The target was aspartate kinase from Pseudomonadota, possibly a single domain of the enzyme.

Target sequence: MAPRIKLRLLDGAYGVARLHADASIPAWADGAGFLSISRTDDELSVVCRQERIPDDVQSDIGWNCLKLQGPFAFDETGIVLSVIEPLSTNDIGIFVVSTFDGDHLLVKSKDLEKTSELLADAGHSLV

Starting nanobody (VHH), numbered sequentially along the chain: QVQLAETGGGLVQPGGARTLSCAASESLDNLVYTGWYRQAPGKPRELVAEIMKIGIAYYGDSLKGRFTISRDNAANTVNLQMNNLAPEDTALYYCNAIRQEGSRSKRYWGQGTQVTVSS

The two are predicted to dock like this:
Amino acid sequence: MAPRIKLRLLDGAYGVARLHADASIPAWADGAGFLSISRTDDELSVVCRQERIPDDVQSDIGWNCLKLQGPFAFDETGIVLSVIEPLSTNDIGIFVVSTFDGDHLLVKSKDLEKTSELLADAGHSLV
Amino acid sequence: QVQLAETGGGLVQPGGARTLSCAASESLDNLVYTGWYRQAPGKPRELVAEIMKIGIAYYGDSLKGRFTISRDNAANTVNLQMNNLAPEDTALYYCNAIRQEGSRSKRYWGQGTQVTVSS
């Protein structure tokens, strides 16, 4: 049986901000909603509610965040694949942030309606 | 370049109501988000309300229930109905829009309209 996943549309719009790799974690990142902070040798990347990102910070805004509702068992495979495959094959740009408890899917706001249709066609549901 | 023009500001008594309107220079169908922010003197700008092209609206935490955002696609305006206004609602209210331009999103701001709630 293919996985059937419940996804929840989080409130608000999201953005992805880029800071220098050696930057301090900005105070504006912290707040309500989903927050992801990733540091690499090349950048400090912050995913958060877009209204918190200062206008002068390099960023890509206008994302919506869908939380994949868990829990997921050890023997469940293809959870993320089952969600992203219908989107990818229809040229929807996305990214996924995986955490200990689950996954968050980011889609551009312009694609949210089509994303909802594609996920429903694949047997998933938005709650 | 999207131009946004706010109207409807002014002086209002406590408990009063007011509707702000934002006229966009292009079709709202090109704007994935439209909304209202506000900034009181000495305070950071905060989200009041925003509405997606598909009609889903988001509100600032303390404002839900008193304020209602709507799109009027025929008039090409985004409207903010404000009820039960209090002195803490005194602020410069800015229209905001996000236009999708290919793979990128670009933010536009209006000049703002002042709402003053007399104490």

All structures and changes in binding described here came from computation, and none was measured.

## Design 1: position 106

With p.Lys106Tyr in CDR3, predicted affinity was much higher than for the starting nanobody. Neither lysine nor tyrosine made lasting contact with the target, but other binder residues gained some. Val32 settled against target Ser109, while Gln100 met target Lys108 and hydrogen-bonded to the backbone of target Gly62. The tyrosine may have acted indirectly, by changing how the loop sat. This design became the incumbent, the best so far and the base for further replacements.

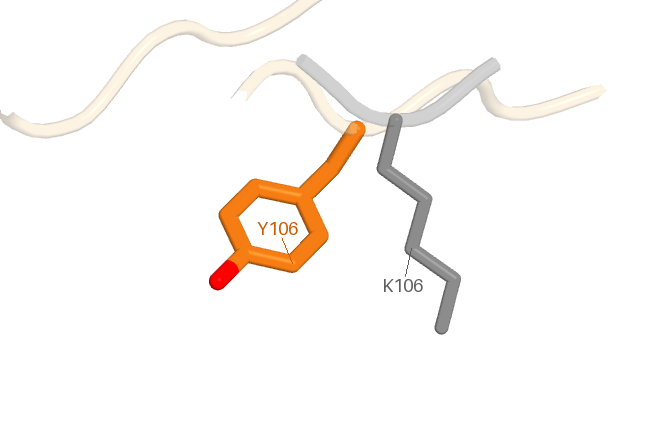
The p.Lys106Tyr site is shown with the old side chain in gray and the new in orange; target residues, blue in these close-ups, are too distant to appear here. Throughout, dashed lines are the polar contacts of just the one model drawn; only those that persist from model to model count as bonds in the text.

## Design 2: positions 58 and 103

The pair p.Tyr58Phe/p.Ser103Asp left predicted binding essentially unchanged. In CDR2, phenylalanine lay against the target loop at Asp11 and Gly12 just as tyrosine had. In CDR3, residue 103 kept its hydrogen bond to target Lys108, a bond made through the binder's backbone and so available to either residue. The incumbent stayed.

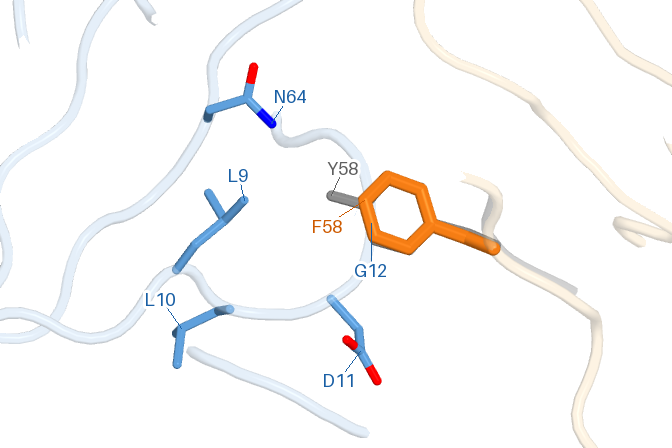
The p.Tyr58Phe replacement is shown beside target Leu9, Asp11, Gly12 and Asn64.

## Design 3: positions 32 and 105

The design carrying p.Val32Ile/p.Ser105Ala was predicted to bind better. In CDR1, Val32 had rested against target Ser109 and Lys110, whereas isoleucine only grazed these and Gly62. In CDR3, alanine still lay against target Ile61 but gave up the serine's hydrogen bonds to that residue's backbone and to Lys108.

Elsewhere, binder Tyr58 gained a hydrogen bond to target Asn64, and binder Gln100 lost its contacts with target Gly62, Lys108 and Ser109. The contacts gave no clear account of the gain, and neither replacement could be credited alone. Both were carried forward.

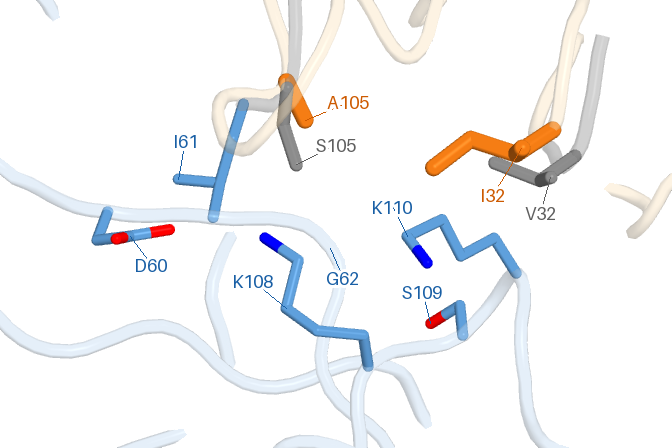
The p.Val32Ile/p.Ser105Ala replacements are shown with target Ile61, Gly62, Lys108, Ser109 and Lys110.

## Design 4: position 103

Predicted binding was sharply reduced by p.Ser103Gly. Serine and glycine alike only brushed target Lys108, so the contacts did not explain the loss. A second glycine directly after binder Gly102 may have made CDR3 too flexible, which would fit the earlier tolerance of aspartate here. Ser103 was kept.

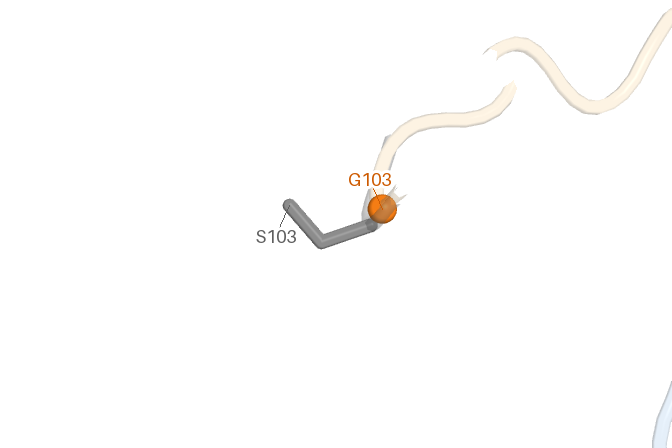
The p.Ser103Gly site is shown, with no target residue near enough to draw.

## Design 5: position 34

The CDR1 replacement p.Thr34Val was expected to help. Neither residue engaged the target in any sustained way. Valine has nearly the shape of threonine, with a methyl in place of the hydroxyl, and it may have improved the nanobody's own packing next to Tyr33, which did contact the target. This design became the incumbent.

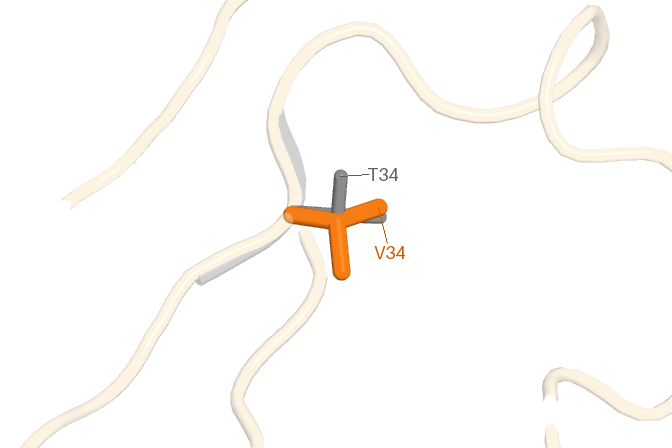
The p.Thr34Val site is shown, with no target residue within drawing range.

## Design 6: positions 58 and 103

For p.Tyr58Thr/p.Ser103Gln, predicted affinity was lower. Threonine stayed against target Gly12 and formed hydrogen bonds to its backbone and to Asp11, but the tyrosine's ring contact with Asp11 and its hydrogen bond to target Asn64 were gone. Gln103, like serine, only skimmed target Lys108, and binder Arg107 lost contact with target Ile61. The new hydrogen bonds apparently did not cover these losses, though the cost could not be divided between the replacements. The incumbent stood.

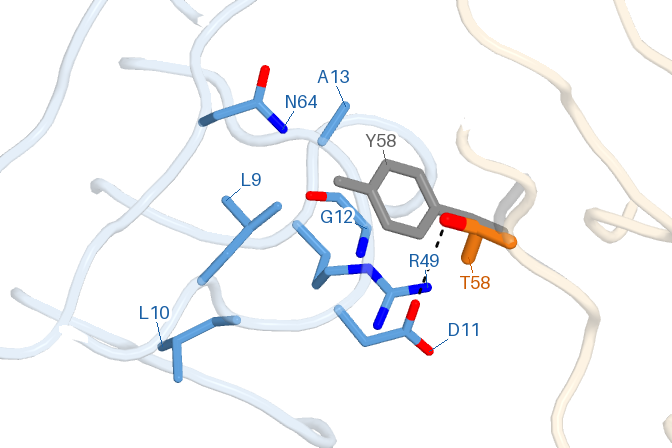
The p.Tyr58Thr replacement is shown near target Asp11, Gly12, Arg49 and Asn64.

## Design 7: positions 58 and 107

With p.Tyr58Phe/p.Arg107Lys, the nanobody was predicted to bind more weakly. Phenylalanine preserved the contact with target Asp11 and Gly12 but had no hydroxyl to offer Asn64. In CDR3, lysine stayed against target Ile61 and added a salt bridge to target Asp55. Binder Ile56 also came to rest on target Leu9, and binder Glu50 no longer lay near the like charge of target Glu51.

These apparent gains were not enough, and the incumbent remained. Phe58 had been tolerated in design 2, before the bond to Asn64 appeared, so the hydroxyl may since have become important. A cost from the lysine could not be excluded.

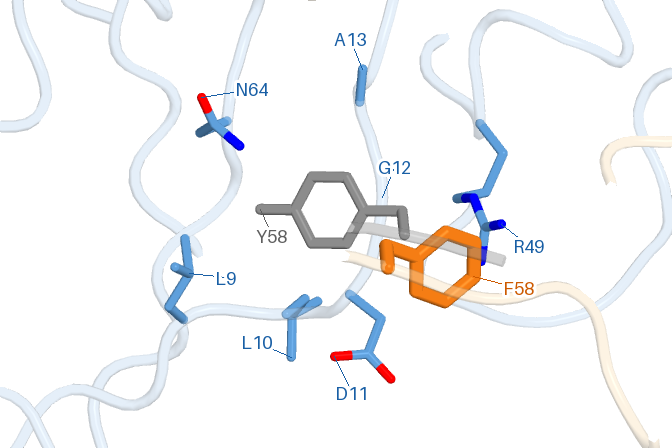
The p.Tyr58Phe replacement is shown with target Leu9, Asp11, Gly12 and Asn64.

## Design 8: position 107

On its own, p.Arg107Tyr was predicted to bind far worse. Arginine had lain against target Ile61, but with tyrosine the nanobody could not be placed reliably on the target. Since lysine had preserved that contact, the site probably suited a long, flexible, positive side chain, able to lie along Ile61 near acidic Asp55, better than a rigid ring. Arg107 was retained.

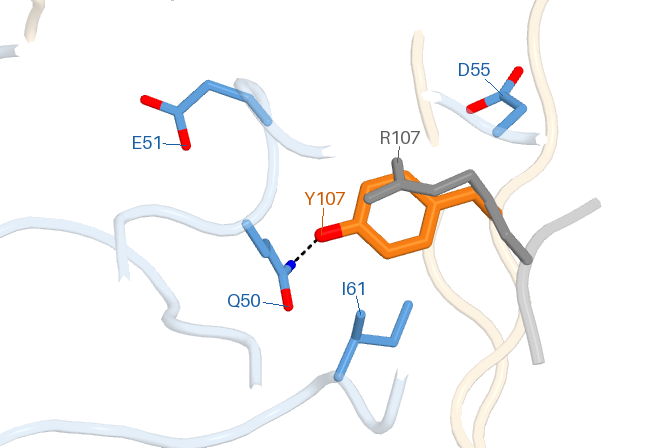
The p.Arg107Tyr replacement is shown with target Gln50, Glu51, Asp55 and Ile61.

## Design 9: positions 33 and 50

The combination p.Tyr33Pro/p.Glu50Gln greatly reduced predicted binding. In the incumbent, Tyr33 of CDR1 lay against target Ala13 and Ser109 and hydrogen-bonded to Asn64 and Ser109, while Glu50 of CDR2 sat near target Glu51. The new design had no dependable binding geometry. Proline removed both ring and hydroxyl and would have constrained the backbone, plausibly outweighing any relief of charge repulsion, although the two effects were not separated. Neither replacement was kept.

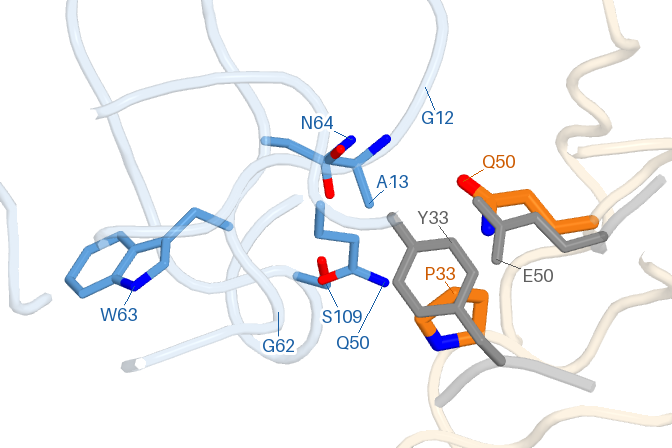
The p.Tyr33Pro/p.Glu50Gln replacements are shown among target Ala13, Gln50, Asn64 and Ser109.

## Design 10: positions 32 and 107

Predicted affinity was far lower with p.Ile32Trp/p.Arg107Tyr. Binder Ile32 had rested on target Lys110 and Arg107 on target Ile61, but the arrangement of the new complex was too uncertain to assign contacts. Tyr107 alone had already produced such a loss, so little could be learned about tryptophan at position 32. The incumbent was unchanged.

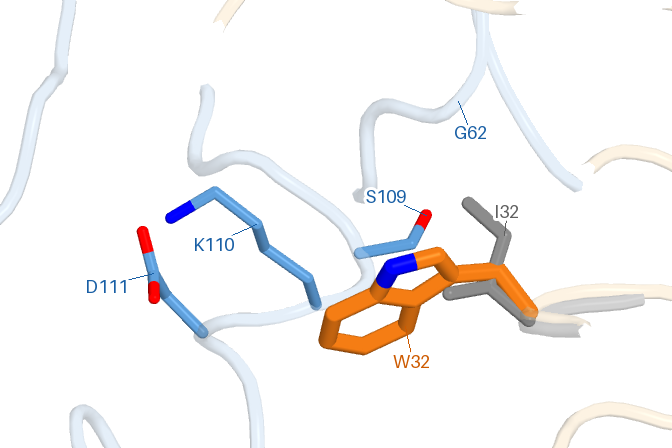
The p.Ile32Trp replacement, laid onto the earlier design's pose, is shown with target Gly62, Ser109, Lys110 and Asp111.

## Design 11: positions 32 and 100

The pair p.Ile32Tyr/p.Gln100Leu was expected to hurt considerably. Ile32 in CDR1 and Gln100 in CDR3 had both leaned on target Lys110, in a helix, and with both replaced no trustworthy complex emerged. A bulkier ring at 32 or the missing amide at 100 could have been responsible. The pair was discarded.

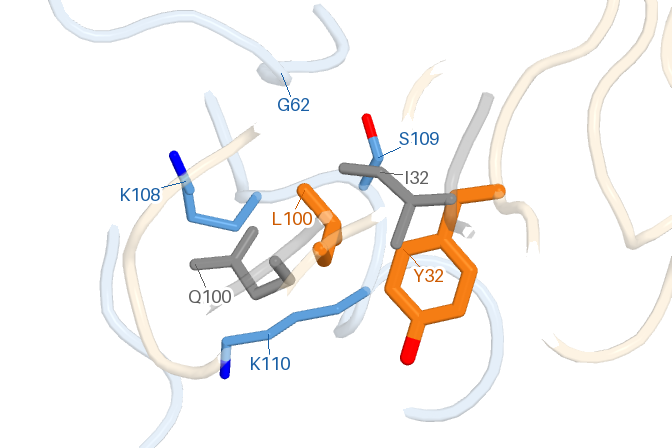
The p.Ile32Tyr/p.Gln100Leu replacements are shown beside target Gly62, Lys108, Ser109 and Lys110.

## Design 12: position 100

By itself, p.Gln100Leu also made predicted affinity much lower. The glutamine's contact with target Lys110 gave way to an ill-defined complex. Leucine is similar in size but wholly nonpolar, and it probably suited the charged surroundings of target Lys108 and Lys110 poorly. This replacement was enough to account for design 11, leaving the effect of Tyr32 unresolved. Gln100 stayed.

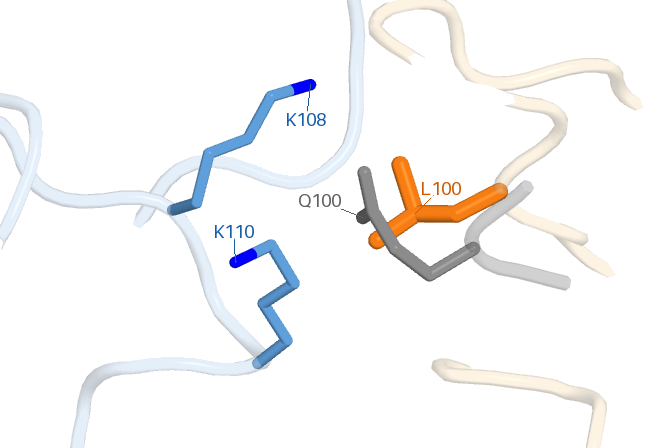
The p.Gln100Leu replacement is shown with target Lys108 and Lys110.

## Design 13: positions 50 and 107

The nanobody bearing p.Glu50Ile/p.Arg107Lys was predicted to bind much more weakly. In the incumbent, Glu50 lay near target Glu51 and Arg107 against target Ile61, but this design could not be positioned with any certainty. Lys107 had been compatible with a defined complex in design 7, so suspicion fell mainly on the branched, nonpolar isoleucine, though it was not tested alone. The incumbent held.

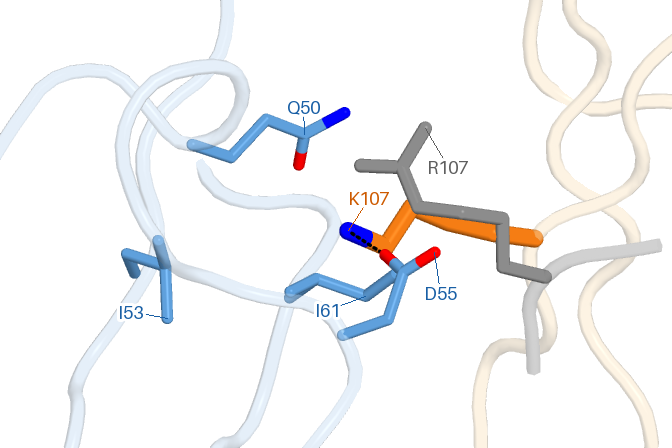
The p.Arg107Lys replacement is shown with target Gln50, Ile53, Asp55 and Ile61.

## Design 14: positions 53 and 59

Predicted binding was improved by p.Lys53Asn/p.Tyr59Phe, both in CDR2. Residue 53 had no persistent target contact before or after, and residue 59 only grazed target Arg49 in either form. Nearby, however, binder Asp61 in the framework formed a salt bridge with Arg49. A small adjustment of this segment may have brought the charges together, though neither replacement could be singled out. Both entered the new incumbent.

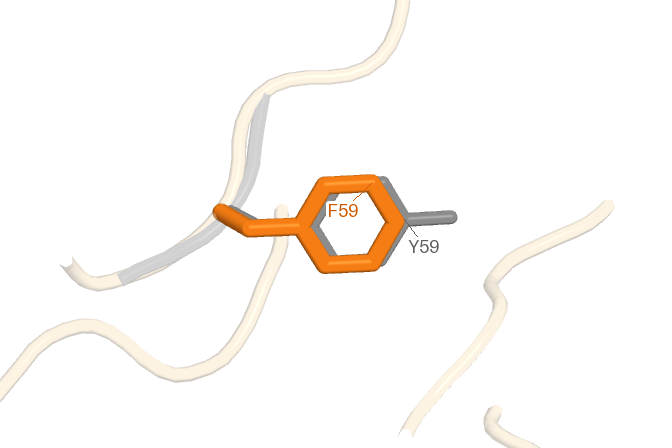
The p.Tyr59Phe site is shown, with no target residue close enough to include.

## Design 15: positions 102 and 105

With p.Gly102Ser/p.Ala105Phe in CDR3, predicted binding was severely reduced. Gly102 had lightly touched target Lys110 and Ala105 had sat against target Ile61, but the new design found no well-defined placement. Phenylalanine may have been too large for a site that had accepted serine and alanine, or the loop may have needed a backbone shape favored by glycine at 102. Neither replacement was adopted.

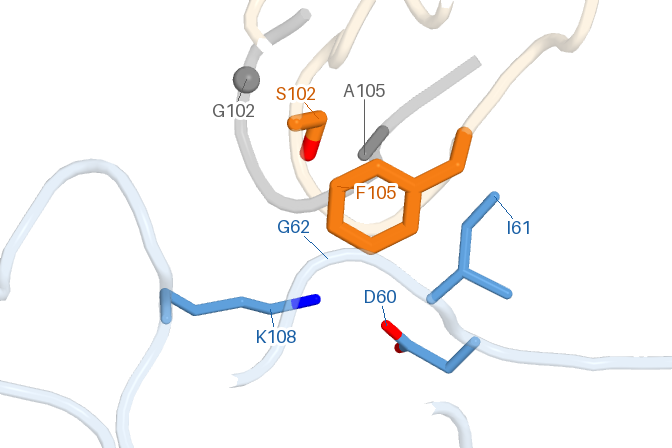
The p.Gly102Ser/p.Ala105Phe replacements are shown with target Asp60, Ile61, Gly62 and Lys108.

## Design 16: position 56

The CDR2 replacement p.Ile56Trp was predicted to bind far worse. Isoleucine had made only glancing contact with target Leu9 and Leu112. Tryptophan pressed more fully against Leu9, but the salt bridge between binder Asp61 and target Arg49 disappeared. The large ring may have shifted the nanobody, gaining local hydrophobic contact at the expense of the wider fit. Ile56 was kept.

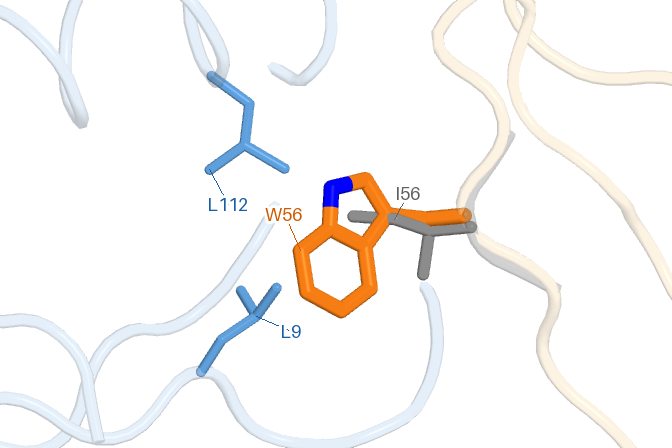
The p.Ile56Trp replacement is shown next to target Leu9 and Leu112.

## Design 17: position 100

For p.Gln100Trp, predicted affinity was lower. Tryptophan kept the glutamine's contact with target Lys110 and extended it to Lys108, so the added contact did not itself explain the result. An indole can interact favorably with lysines, which may be why it cost less than leucine had, but the flexible, polar amide seemed to suit the site better than either. The incumbent was retained.

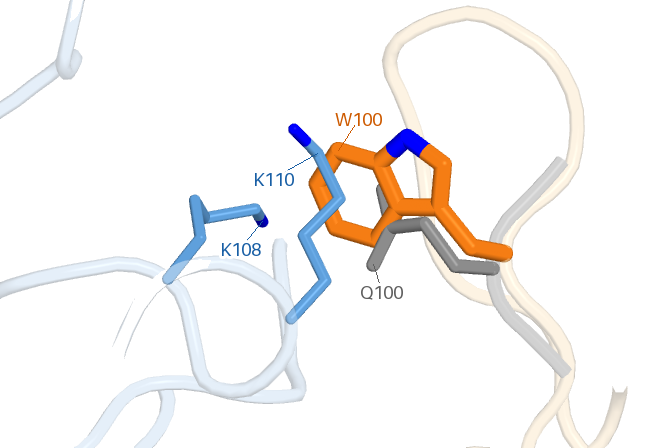
The p.Gln100Trp replacement is shown with target Lys108 and Lys110.

## Design 18: positions 50 and 58

The pair p.Glu50Val/p.Tyr58Ile in CDR2 was expected to hurt greatly. It removed the charge near target Glu51, together with the ring that covered target Asp11 and Gly12 and the hydroxyl that bonded to Asn64. No reliable model of the complex resulted. Either replacement could have been the cause, and the incumbent stayed.

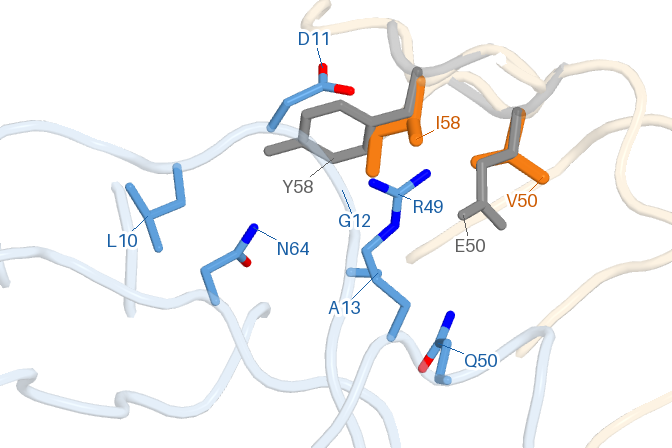
The p.Glu50Val/p.Tyr58Ile replacements, laid onto the earlier design's pose, are shown with target Asp11, Gly12, Arg49, Gln50 and Asn64.

## The final design and the target's preferences

The best design overall was design 14, which carried p.Val32Ile/p.Thr34Val/p.Lys53Asn/p.Tyr59Phe/p.Ser105Ala/p.Lys106Tyr. It was predicted to bind much more tightly than the starting nanobody, and its interface was modelled with confidence.

Final sequence: QVQLAETGGGLVQPGGARTLSCAASESLDNLIYVGWYRQAPGKPRELVAEIMNIGIAYFGDSLKGRFTISRDNAANTVNLQMNNLAPEDTALYYCNAIRQEGSRAYRYWGQGTQVTVSS

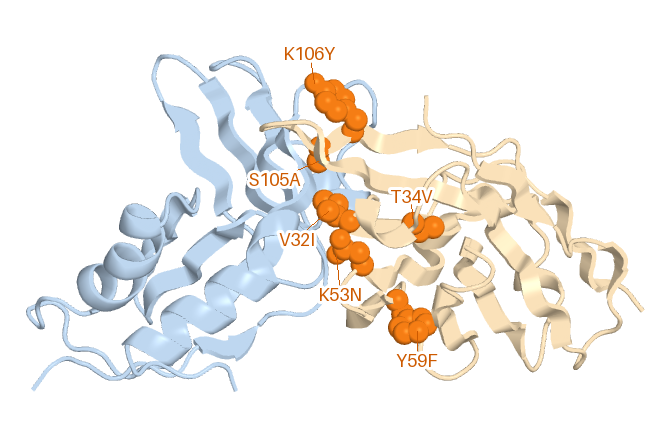
The whole final complex is shown with the target in pale blue, the binder in pale orange and the side chains that differ from the start as orange spheres.

The predictions favored tyrosines at binder positions 33 and 58, with rings against the target's Asp11 to Ala13 loop and hydrogen bonds to its Asn64. Target Ile61 was covered by binder Ile98, a small residue at 105 and the long, positive Arg107, while binder Arg104 bonded to the backbone of target Ser59. Along the target helix, Lys110 was met by aliphatic Ile32 and polar Gln100, Ser109 and Leu112 by Met52, and Glu113 by Ile54. From the framework, Tyr37 and Leu47 lay against target Glu51, and acidic Asp61 paired with target Arg49.

The predictions disfavored large rings at binder positions 56, 100 and 107, leucine at 100 and glycine at 103. Less certainly, because the replacements came in pairs, they argued against bulk at 105 and against removing either tyrosine. Binder Glu50 looked unfavorable beside target Glu51, yet every design that replaced it, always alongside another change, was predicted to bind far worse. The favored changes were mostly modest in chemistry or made little direct contact, which suggested that this target was best served by preserving the contact residues and refining the loops around them.